This site offered a binder little grease to hold on to. It was mostly helical and rich in glutamate, glutamine and threonine, with only scattered leucines and a methionine. Polar side chains like these are content in water, so an antibody that covers them must make up for the hydrogen bonds it displaces while finding enough carbon to pack against.

The target was a DUF465 domain-containing protein from Alphaproteobacteria, possibly just one domain of it: MSKDETALVQELLVKNSEFRTLHEEHQSLKQQIGETGRTMDQFTVERLKKRKLQLKDQMAIILAASSKG

The starting binder was a nanobody: DVQLVESGGGLVQAGGSLRVSCAASGRTSSLFVMGWFRQAPGKEREFVAAIILAIGQPYYADSVKGRFTISRDSAKNTVYLQMNSLKPEDTAVYYCAAVKGLIDFGNIRPSDFAYWGQGTQVTVSS

Structure prediction before any mutation:
């Protein structure tokens, strides 16, 4: 993630509630996936990874829209 | 931080159906699992059903499999328990529960959950 992109992300986390919610969900999934080897089957883990990617894509759309404005 | 409110309990005849709901409010974006427990008079609180909010993956106690269905809305702030083919032994107070951290899905216990509703009474008459 570029330095300019990092700064924009920090601004969006303060100013954009939709982006902040997506970010919180993404961070929670990242932690949950990292700890899953003891409690969840691999099929369920792969579904969580797909959802995490979806959240990342949604955040990228917001980020791209903000960098053009 | 998180408040859970159950609704939809009531009196129903054996063989009938009932749907209970649980609405979550507050800081809900990091909730991992929501679920249902029940407690009959003189008994310990027991697991009924749970759902992984992010993906809709359900888990059920053996006593309710095939009869109960847990689901969640698209916003993941409300979970539902559809109870079909109800029996008198299903009579209990049904509690909504939620947790942000990992749980052991092979042995789901009340102690795994951090947030609890106040319960809704379900009574099944013969």
């Amino acid at each position: 993630m570029s330095k300019d992109e990092t700064a924009l992300v920090q601004e969006l986390l303060v100013k954009n509630s939709e982006f902040r919610t997506l970010h919180e969900e993404h961070q929670s999934l990242k932690q949950q996936i990292g700890e899953t080897g003891r409690t969840m089957d691999q099929f369920t883990v792969e579904r969580l990874k797909k959802r995490k990617l979806q959240l990342k894509d949604q955040m990228a759309i917001i980020l791209a829209a903000s960098s053009k404005g | 931080d998180v408040q859970l409110v159950e609704s939809g309990g009531g009196l129903v005849q054996a063989g009938g159906s009932l749907r209970v709901s649980c609405a979550a409010s507050g800081r809900t974006s990091s909730l991992f699992v929501m679920g249902w427990f029940r407690q009959a008079p003189g008994k310990e609180r027991e697991f009924v059903a749970a759902i992984i909010l992010a993906i809709g993956q359900p888990y059920y106690a053996d006593s309710v499999k095939g009869r109960f269905t847990i689901s969640r809305d698209s916003a993941k702030n409300t979970v539902y328990l559809q109870m079909n083919s109800l029996k008198p032994e299903d009579t209990a107070v049904y509690y909504c529960a939620a947790v942000k951290g990992l749980i052991d899905f092979g042995n789901i216990r009340p102690s795994d959950f951090a947030y609890w509703g106040q319960g809704t009474q379900v009574t099944v008459s013969s």

Residues are numbered sequentially along each chain, not by an antibody scheme. Every structure and every effect of a mutation was computed, not measured.

At the outset, the binder's CDR1 loop reached target E24, Q32 and M40, CDR2 met R47 and L48, and CDR3 lay against E35 and M40. Each step mutated the baseline, the best binder up to that point.

## Step 1: F105Q

F105Q replaced a CDR3 ring that rested on target M40. The variant was expected to bind about as tightly as the baseline, which stayed in place. Glutamine still leaned on M40 and added a hydrogen bond to the backbone of target D41, perhaps offsetting the lost aromatic surface.

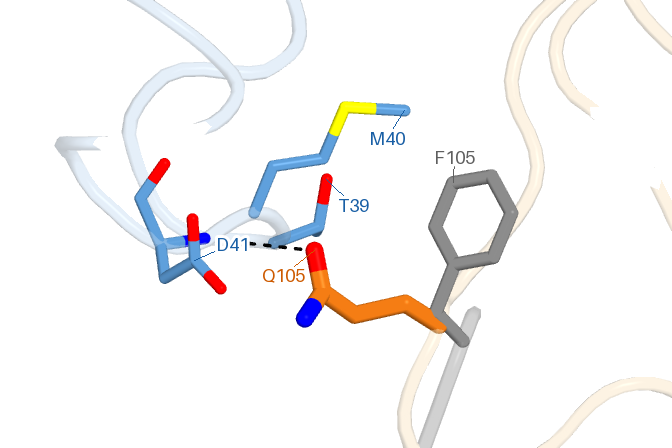
F105Q near target T39, M40 and D41, with the old side chain gray, the new one orange and target residues blue. In every panel, a dashed line is a polar contact in that particular model; the discussion ignores those that don't recur across predictions.

## Step 2: Y59T

Y59T shortened a CDR2 tyrosine that only grazed target T44. Predicted binding held roughly steady, and the tyrosine was kept. Threonine made no lasting contact, though binder Q57 gained a hydrogen bond to T44. The ring had apparently contributed little in this pose.

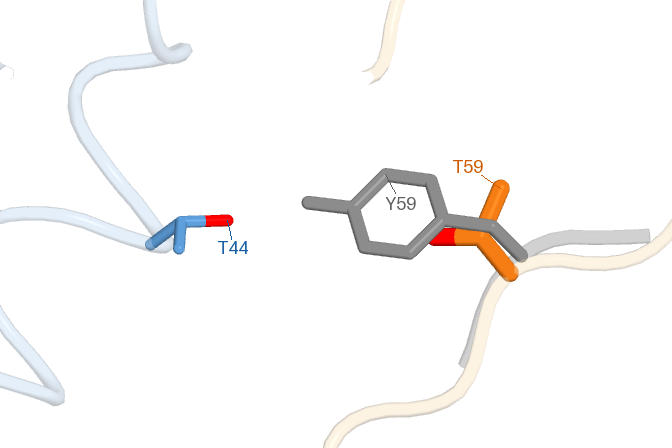
Y59T beside target T44.

## Step 3: S29R and R109K

S29R changed a CDR1 serine that hydrogen-bonded to target E24, while R109K changed a CDR3 arginine with no regular partner on the target. The computed verdict was essentially no change, so neither was adopted. K109 stayed out of contact. R29 formed a salt bridge with E24 and both packed and hydrogen-bonded against target T21, but exposed ion pairs often gain little over solvation by water.

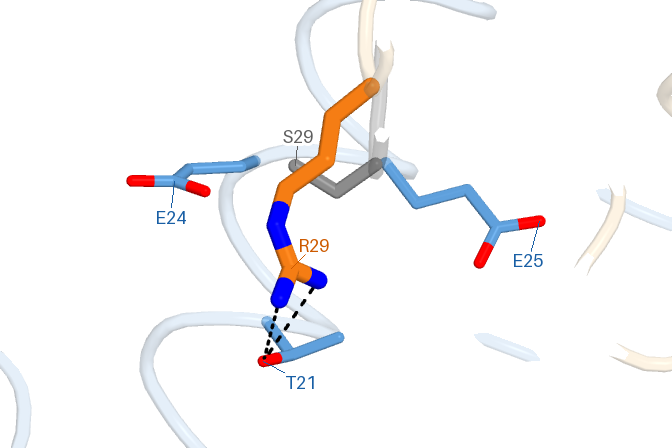
S29R with target T21, E24 and E25.

## Step 4: I103V

I103V trimmed a carbon from a CDR3 residue that brushed target T39. In the model, this probably left affinity about where it was, and the baseline stood. Valine brushed T39 too, while binder L102 picked up packing on target M40 and a backbone hydrogen bond to Q32. The missing carbon seemed dispensable.

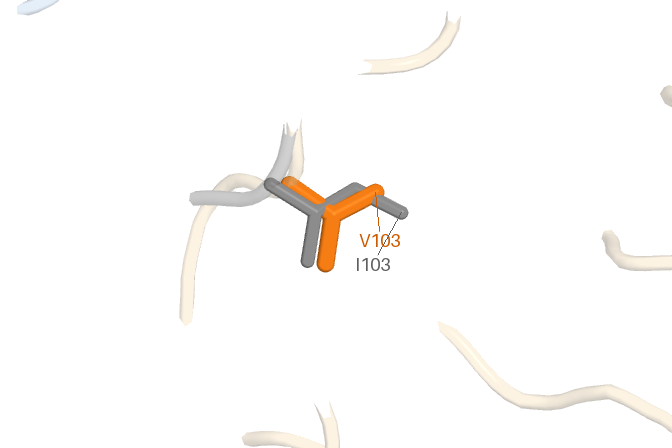
I103V, with no target residue close enough to be drawn.

## Step 5: S29F and I52R

S29F removed the serine that bonded to target E24, and I52R replaced a CDR2 isoleucine in light contact with target M40, T44 and L48. The double mutant underperformed the baseline in predicted binding and was dropped. It could not be placed reliably on the target. A charge beside that largely nonpolar patch could have been costly, as could a bulky ring at 29, but the two were not separated.

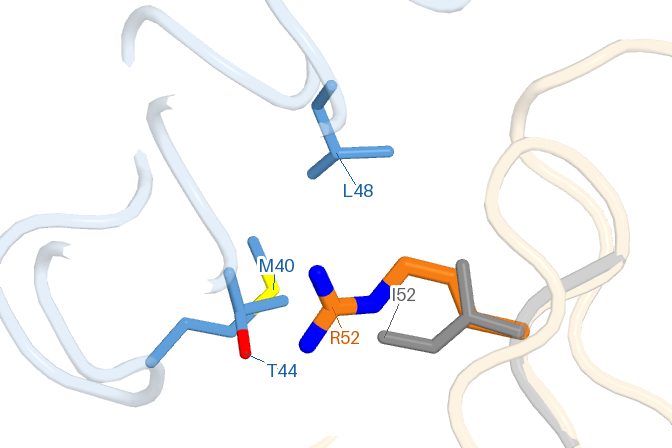
I52R with target M40, T44 and L48, the variant laid onto the earlier design's pose.

## Step 6: G101L

G101L added a side chain to a CDR3 glycine that had no consistent target contact. Afterward, predicted affinity was higher, and this became the baseline. Leucine lay across target Q31, Q32 and E35. Elsewhere, binder F32 and A54 packed against target L48 and L29, respectively, and binder S30 made a backbone hydrogen bond to target S28. Glutamine and glutamate have carbon stems beneath their polar tips, and leucine likely exploited that surface.

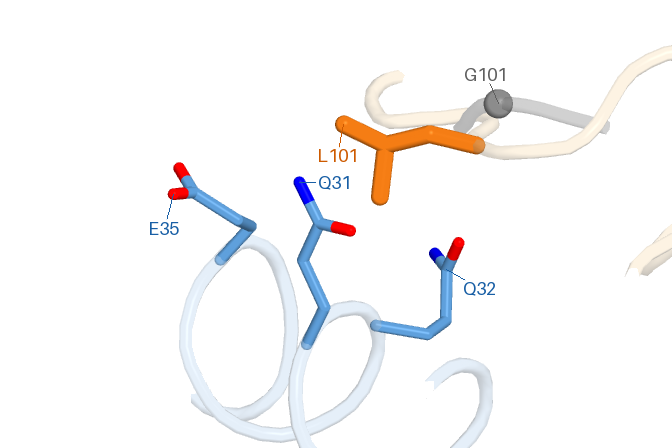
G101L with target Q31, Q32 and E35.

## Step 7: L102A

L102A cut back the neighboring leucine, which made a backbone hydrogen bond to target Q32. The variant was expected to bind more tightly and took over as the baseline. Alanine itself only skimmed target T36, but the interface shifted around it. Binder S30 and K100 made backbone hydrogen bonds to target Q32, and binder F32 settled on T36, while the recently gained contacts with target S28, L29 and L48 disappeared. Removing bulk probably let the loops seat differently.

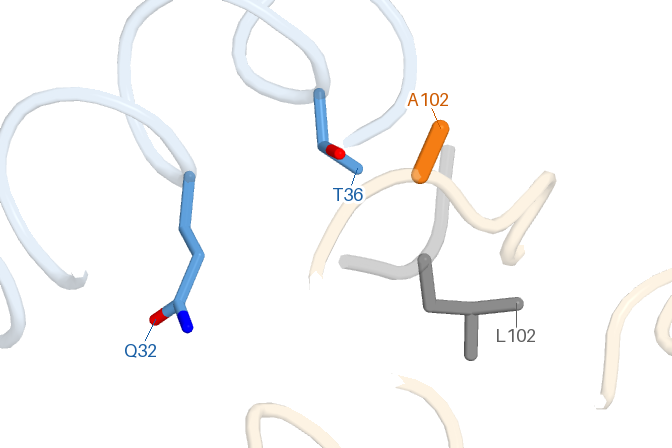
L102A with target Q32 and T36.

## Step 8: F105Y

F105Y added a hydroxyl to the ring that now packed against target T36 and M40. Predicted binding fell sharply, so phenylalanine stayed. No dependable pose emerged. Since glutamine had been tolerated in the starting design, polarity alone was an unlikely explanation. The longer, rigid side chain may not have fitted the shifted interface.

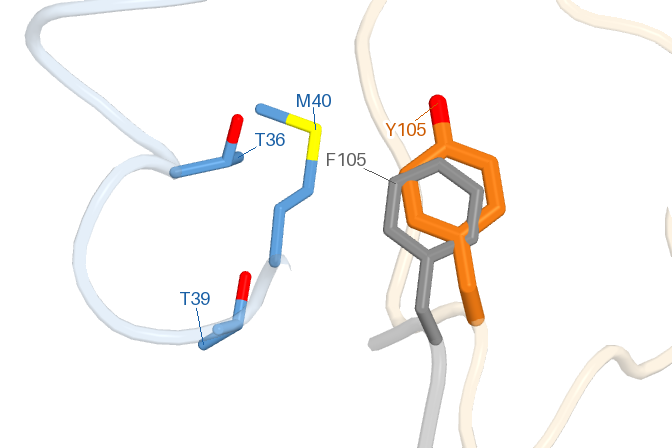
F105Y with target T36, T39 and M40.

## Step 9: F32L

F32L exchanged the CDR1 ring lying on target Q32 and T36 for a branched side chain. The computed verdict was severe impairment, and the mutation was discarded. The variant had no convincing position on the target. Leucine is also hydrophobic, which suggested that the ring's size or flat shape mattered.

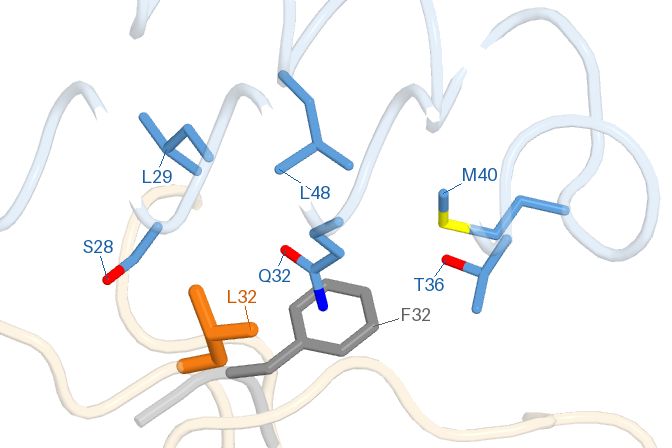
F32L with target S28, L29, Q32, T36, M40 and L48.

## Step 10: F32H

F32H put a smaller, polar ring in place of the same phenylalanine over target Q32 and T36. According to the model, this probably lowered affinity greatly, and the baseline was retained. Again the pose was uncertain. Flatness alone did not seem to suffice, perhaps because histidine offers less carbon and has nitrogens that need partners.

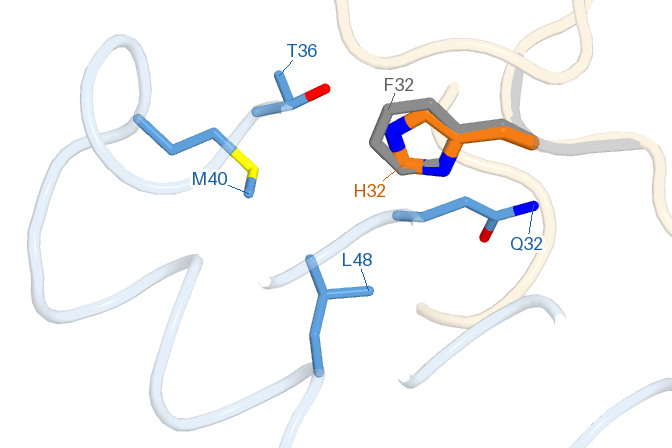
F32H with target Q32, T36, M40 and L48, the variant laid onto the earlier design's pose.

## Step 11: S29V and I103V

S29V replaced the serine bonded to target E24, and I103V shortened the isoleucine whose backbone now hydrogen-bonded to target T39. The pair outperformed the baseline in predicted binding, and both were carried forward. V29 packed against target E24 and E25, presumably using their carbon stems, while V103 made backbone hydrogen bonds to both T36 and T39. I103V alone had been neutral, but in a different background, so the credit could not be assigned.

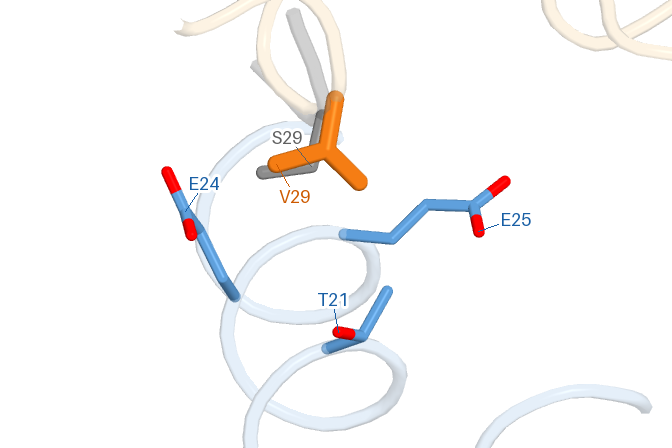
S29V with target T21, E24 and E25.

## Step 12: F105W

F105W enlarged a residue that by now packed on target T36, T39 and M40 and made a backbone hydrogen bond to T39. Predicted affinity was much lower afterward, and the change was rejected. Tryptophan kept its contacts with T39 and M40 but lost T36. As with tyrosine, the larger ring probably suited the space poorly.

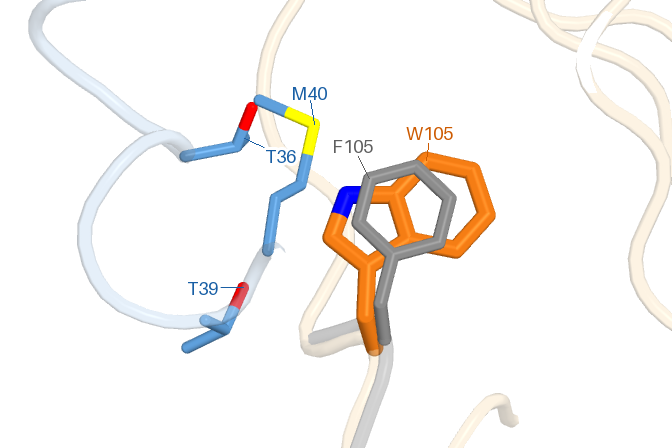
F105W with target T36, T39 and M40.

## Step 13: Y59R

Y59R put a positive charge where tyrosine lightly touched target M40 and T44. The variant was expected to bind far more weakly and was set aside. Arginine formed a salt bridge with target D41, but binder V103 lost its bond to T36, and binder F105 lost its hold on T39. Threonine had been harmless earlier, so the likelier problem was that the new pairing disturbed the seating of CDR3.

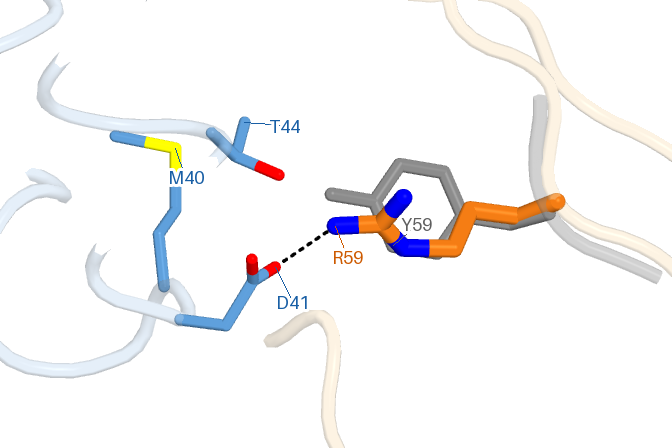
Y59R with target M40, D41 and T44.

## Step 14: Q57E and F105W

Q57E charged a CDR2 glutamine that hydrogen-bonded to target R47, and F105W again replaced the ring on target T36, T39 and M40. Computed binding was far lower, and neither was kept. E57 formed a salt bridge with R47, while W105 lacked the T36 packing and the backbone bond to T39. F105W alone had done heavy damage, so this showed only that Q57E did not rescue it.

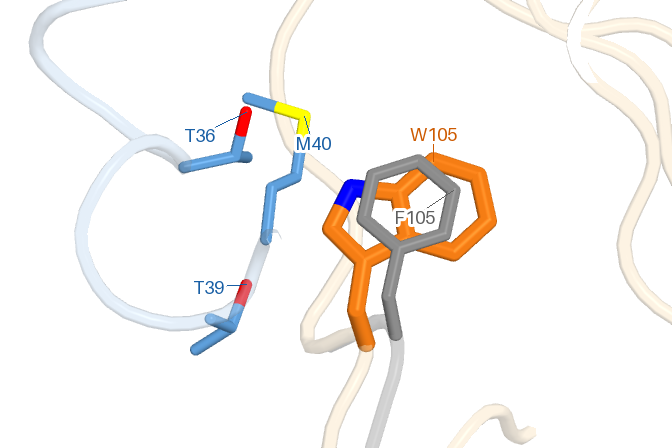
F105W, here paired with Q57E, near target T36, T39 and M40.

## Step 15: I55M

I55M changed a CDR2 isoleucine that packed on target R47 and L48 and made a backbone hydrogen bond to R47. The predicted result was a large impairment, leaving the baseline as it was. No trustworthy pose was found. Isoleucine's compact, branched shape may have steadied this contact in a way that flexible methionine could not.

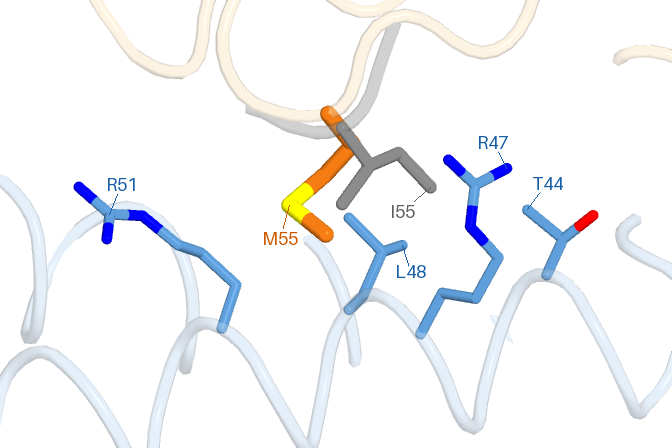
I55M with target T44, R47, L48 and R51, the variant laid onto the earlier design's pose.

## Step 16: F32W and V103Y

F32W enlarged the ring on target Q32 and T36, and V103Y replaced the valine whose backbone bonded to target T36 and T39. In the model, the pair probably cut affinity steeply, and it went no further. The complex had no well-defined arrangement. Crowding near T36 was plausible, though either mutation could have been responsible.

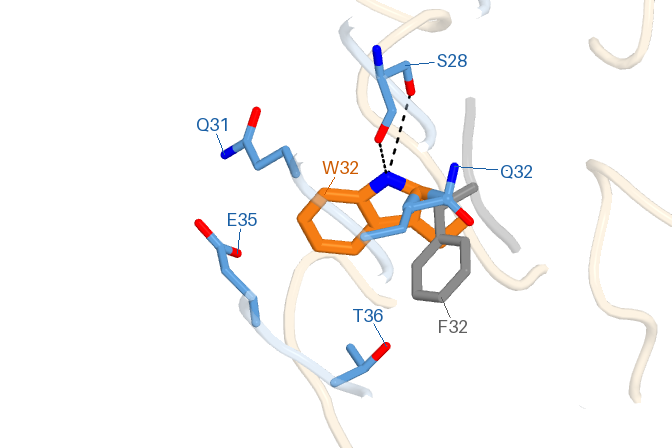
F32W with target S28, Q31, Q32, E35 and T36.

## Step 17: V103E

V103E swapped that same valine, bonded through its backbone to target T36 and T39, for an acid. The variant fell far short of the baseline in predicted binding, so valine remained. Its placement was unreliable. Backbone hydrogen bonds need a close approach, which could have left the carboxylate short of water or uncomfortably near target E35.

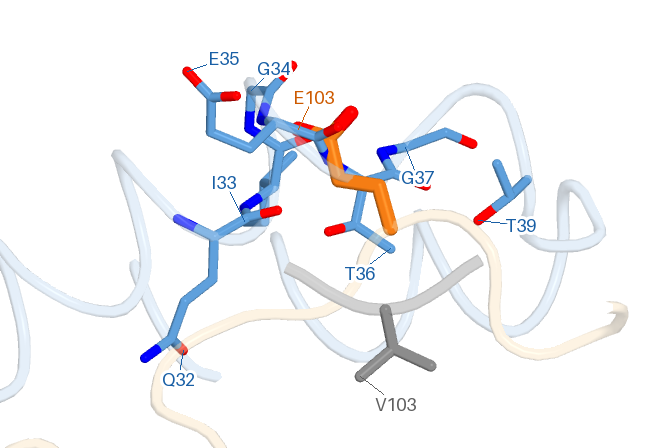
V103E with target Q32, E35, T36 and T39 among nearby residues, the variant laid onto the earlier design's pose.

## Step 18: D104N and F105W

D104N neutralized a CDR3 aspartate at the edge of target T39, while F105W replaced the ring packed on target T36, T39 and M40. Modelled affinity dropped a long way, and both were discarded. N104 still only grazed T39. W105 lacked the T36 packing and the backbone bond to T39, and binder K100 lost its bond to target Q32. Tryptophan could account for the decline, leaving the effect of D104N unresolved.

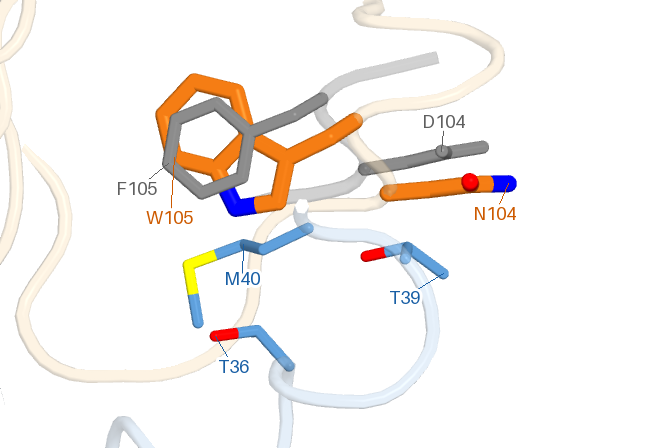
D104N and F105W with target T36, T39 and M40.

## Step 19: V29S and A102L

V29S and A102L restored starting residues, replacing the valine on target E24 and E25 and the alanine that skimmed target E35 and T36. The variant was expected to bind much more weakly and was not adopted. S29 regained its hydrogen bond to E24 and touched target T21, and L102 recovered its backbone bond to target Q32. Binder S30 and K100 lost their bonds to Q32, and binder F32 moved from target T36 toward L29 and L48. This largely reversed the shift in step 7, hinting at a role for leucine's bulk, although the reversions were made together.

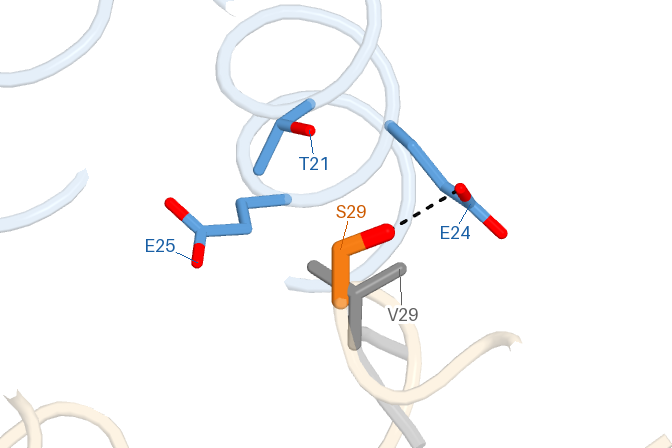
V29S with target T21, E24 and E25.

## What the target wanted

The best design came from step 11 and carried S29V, G101L, L102A and I103V. It had a confidently modelled interface and was predicted to bind far better than the start.

Its sequence was: DVQLVESGGGLVQAGGSLRVSCAASGRTVSLFVMGWFRQAPGKEREFVAAIILAIGQPYYADSVKGRFTISRDSAKNTVYLQMNSLKPEDTAVYYCAAVKLAVDFGNIRPSDFAYWGQGTQVTVSS

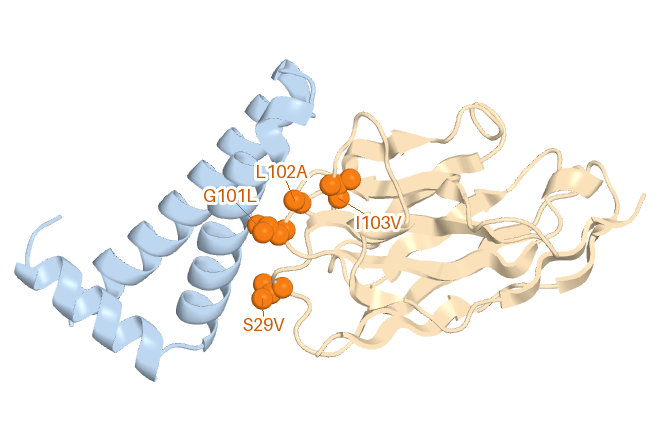
The whole final complex, with the target pale blue, the binder pale orange and side chains that differ from the start as orange spheres.

The predictions favored fitted nonpolar side chains laid on a polar surface, backed by main-chain hydrogen bonds. In the binder, that meant leucine at 101 across target Q31, Q32 and E35, and a small residue next door at 102. Phenylalanine was preferred at both 32, over target Q32 and T36, and 105, over T36, T39 and M40. Isoleucine at 55 held target R47 and L48, with binder Q57 also bonding to R47. Valines at 29 and 103 were favored as a pair, the first packing on target E24 and E25 and the second bonding through its backbone to T36 and T39. Binder S30 and K100 added backbone bonds to target Q32, while binder R27 and K76 formed salt bridges with target E24 and E25 that no step tested.

The predictions disfavored larger rings at binder position 105, every replacement tried at 32, methionine at 55, an acid at 103 and arginine at 59. No variant that added a salt bridge improved predicted binding, so the models favored preserving the close fit around target Q32, T36 and T39 over reaching for more charges.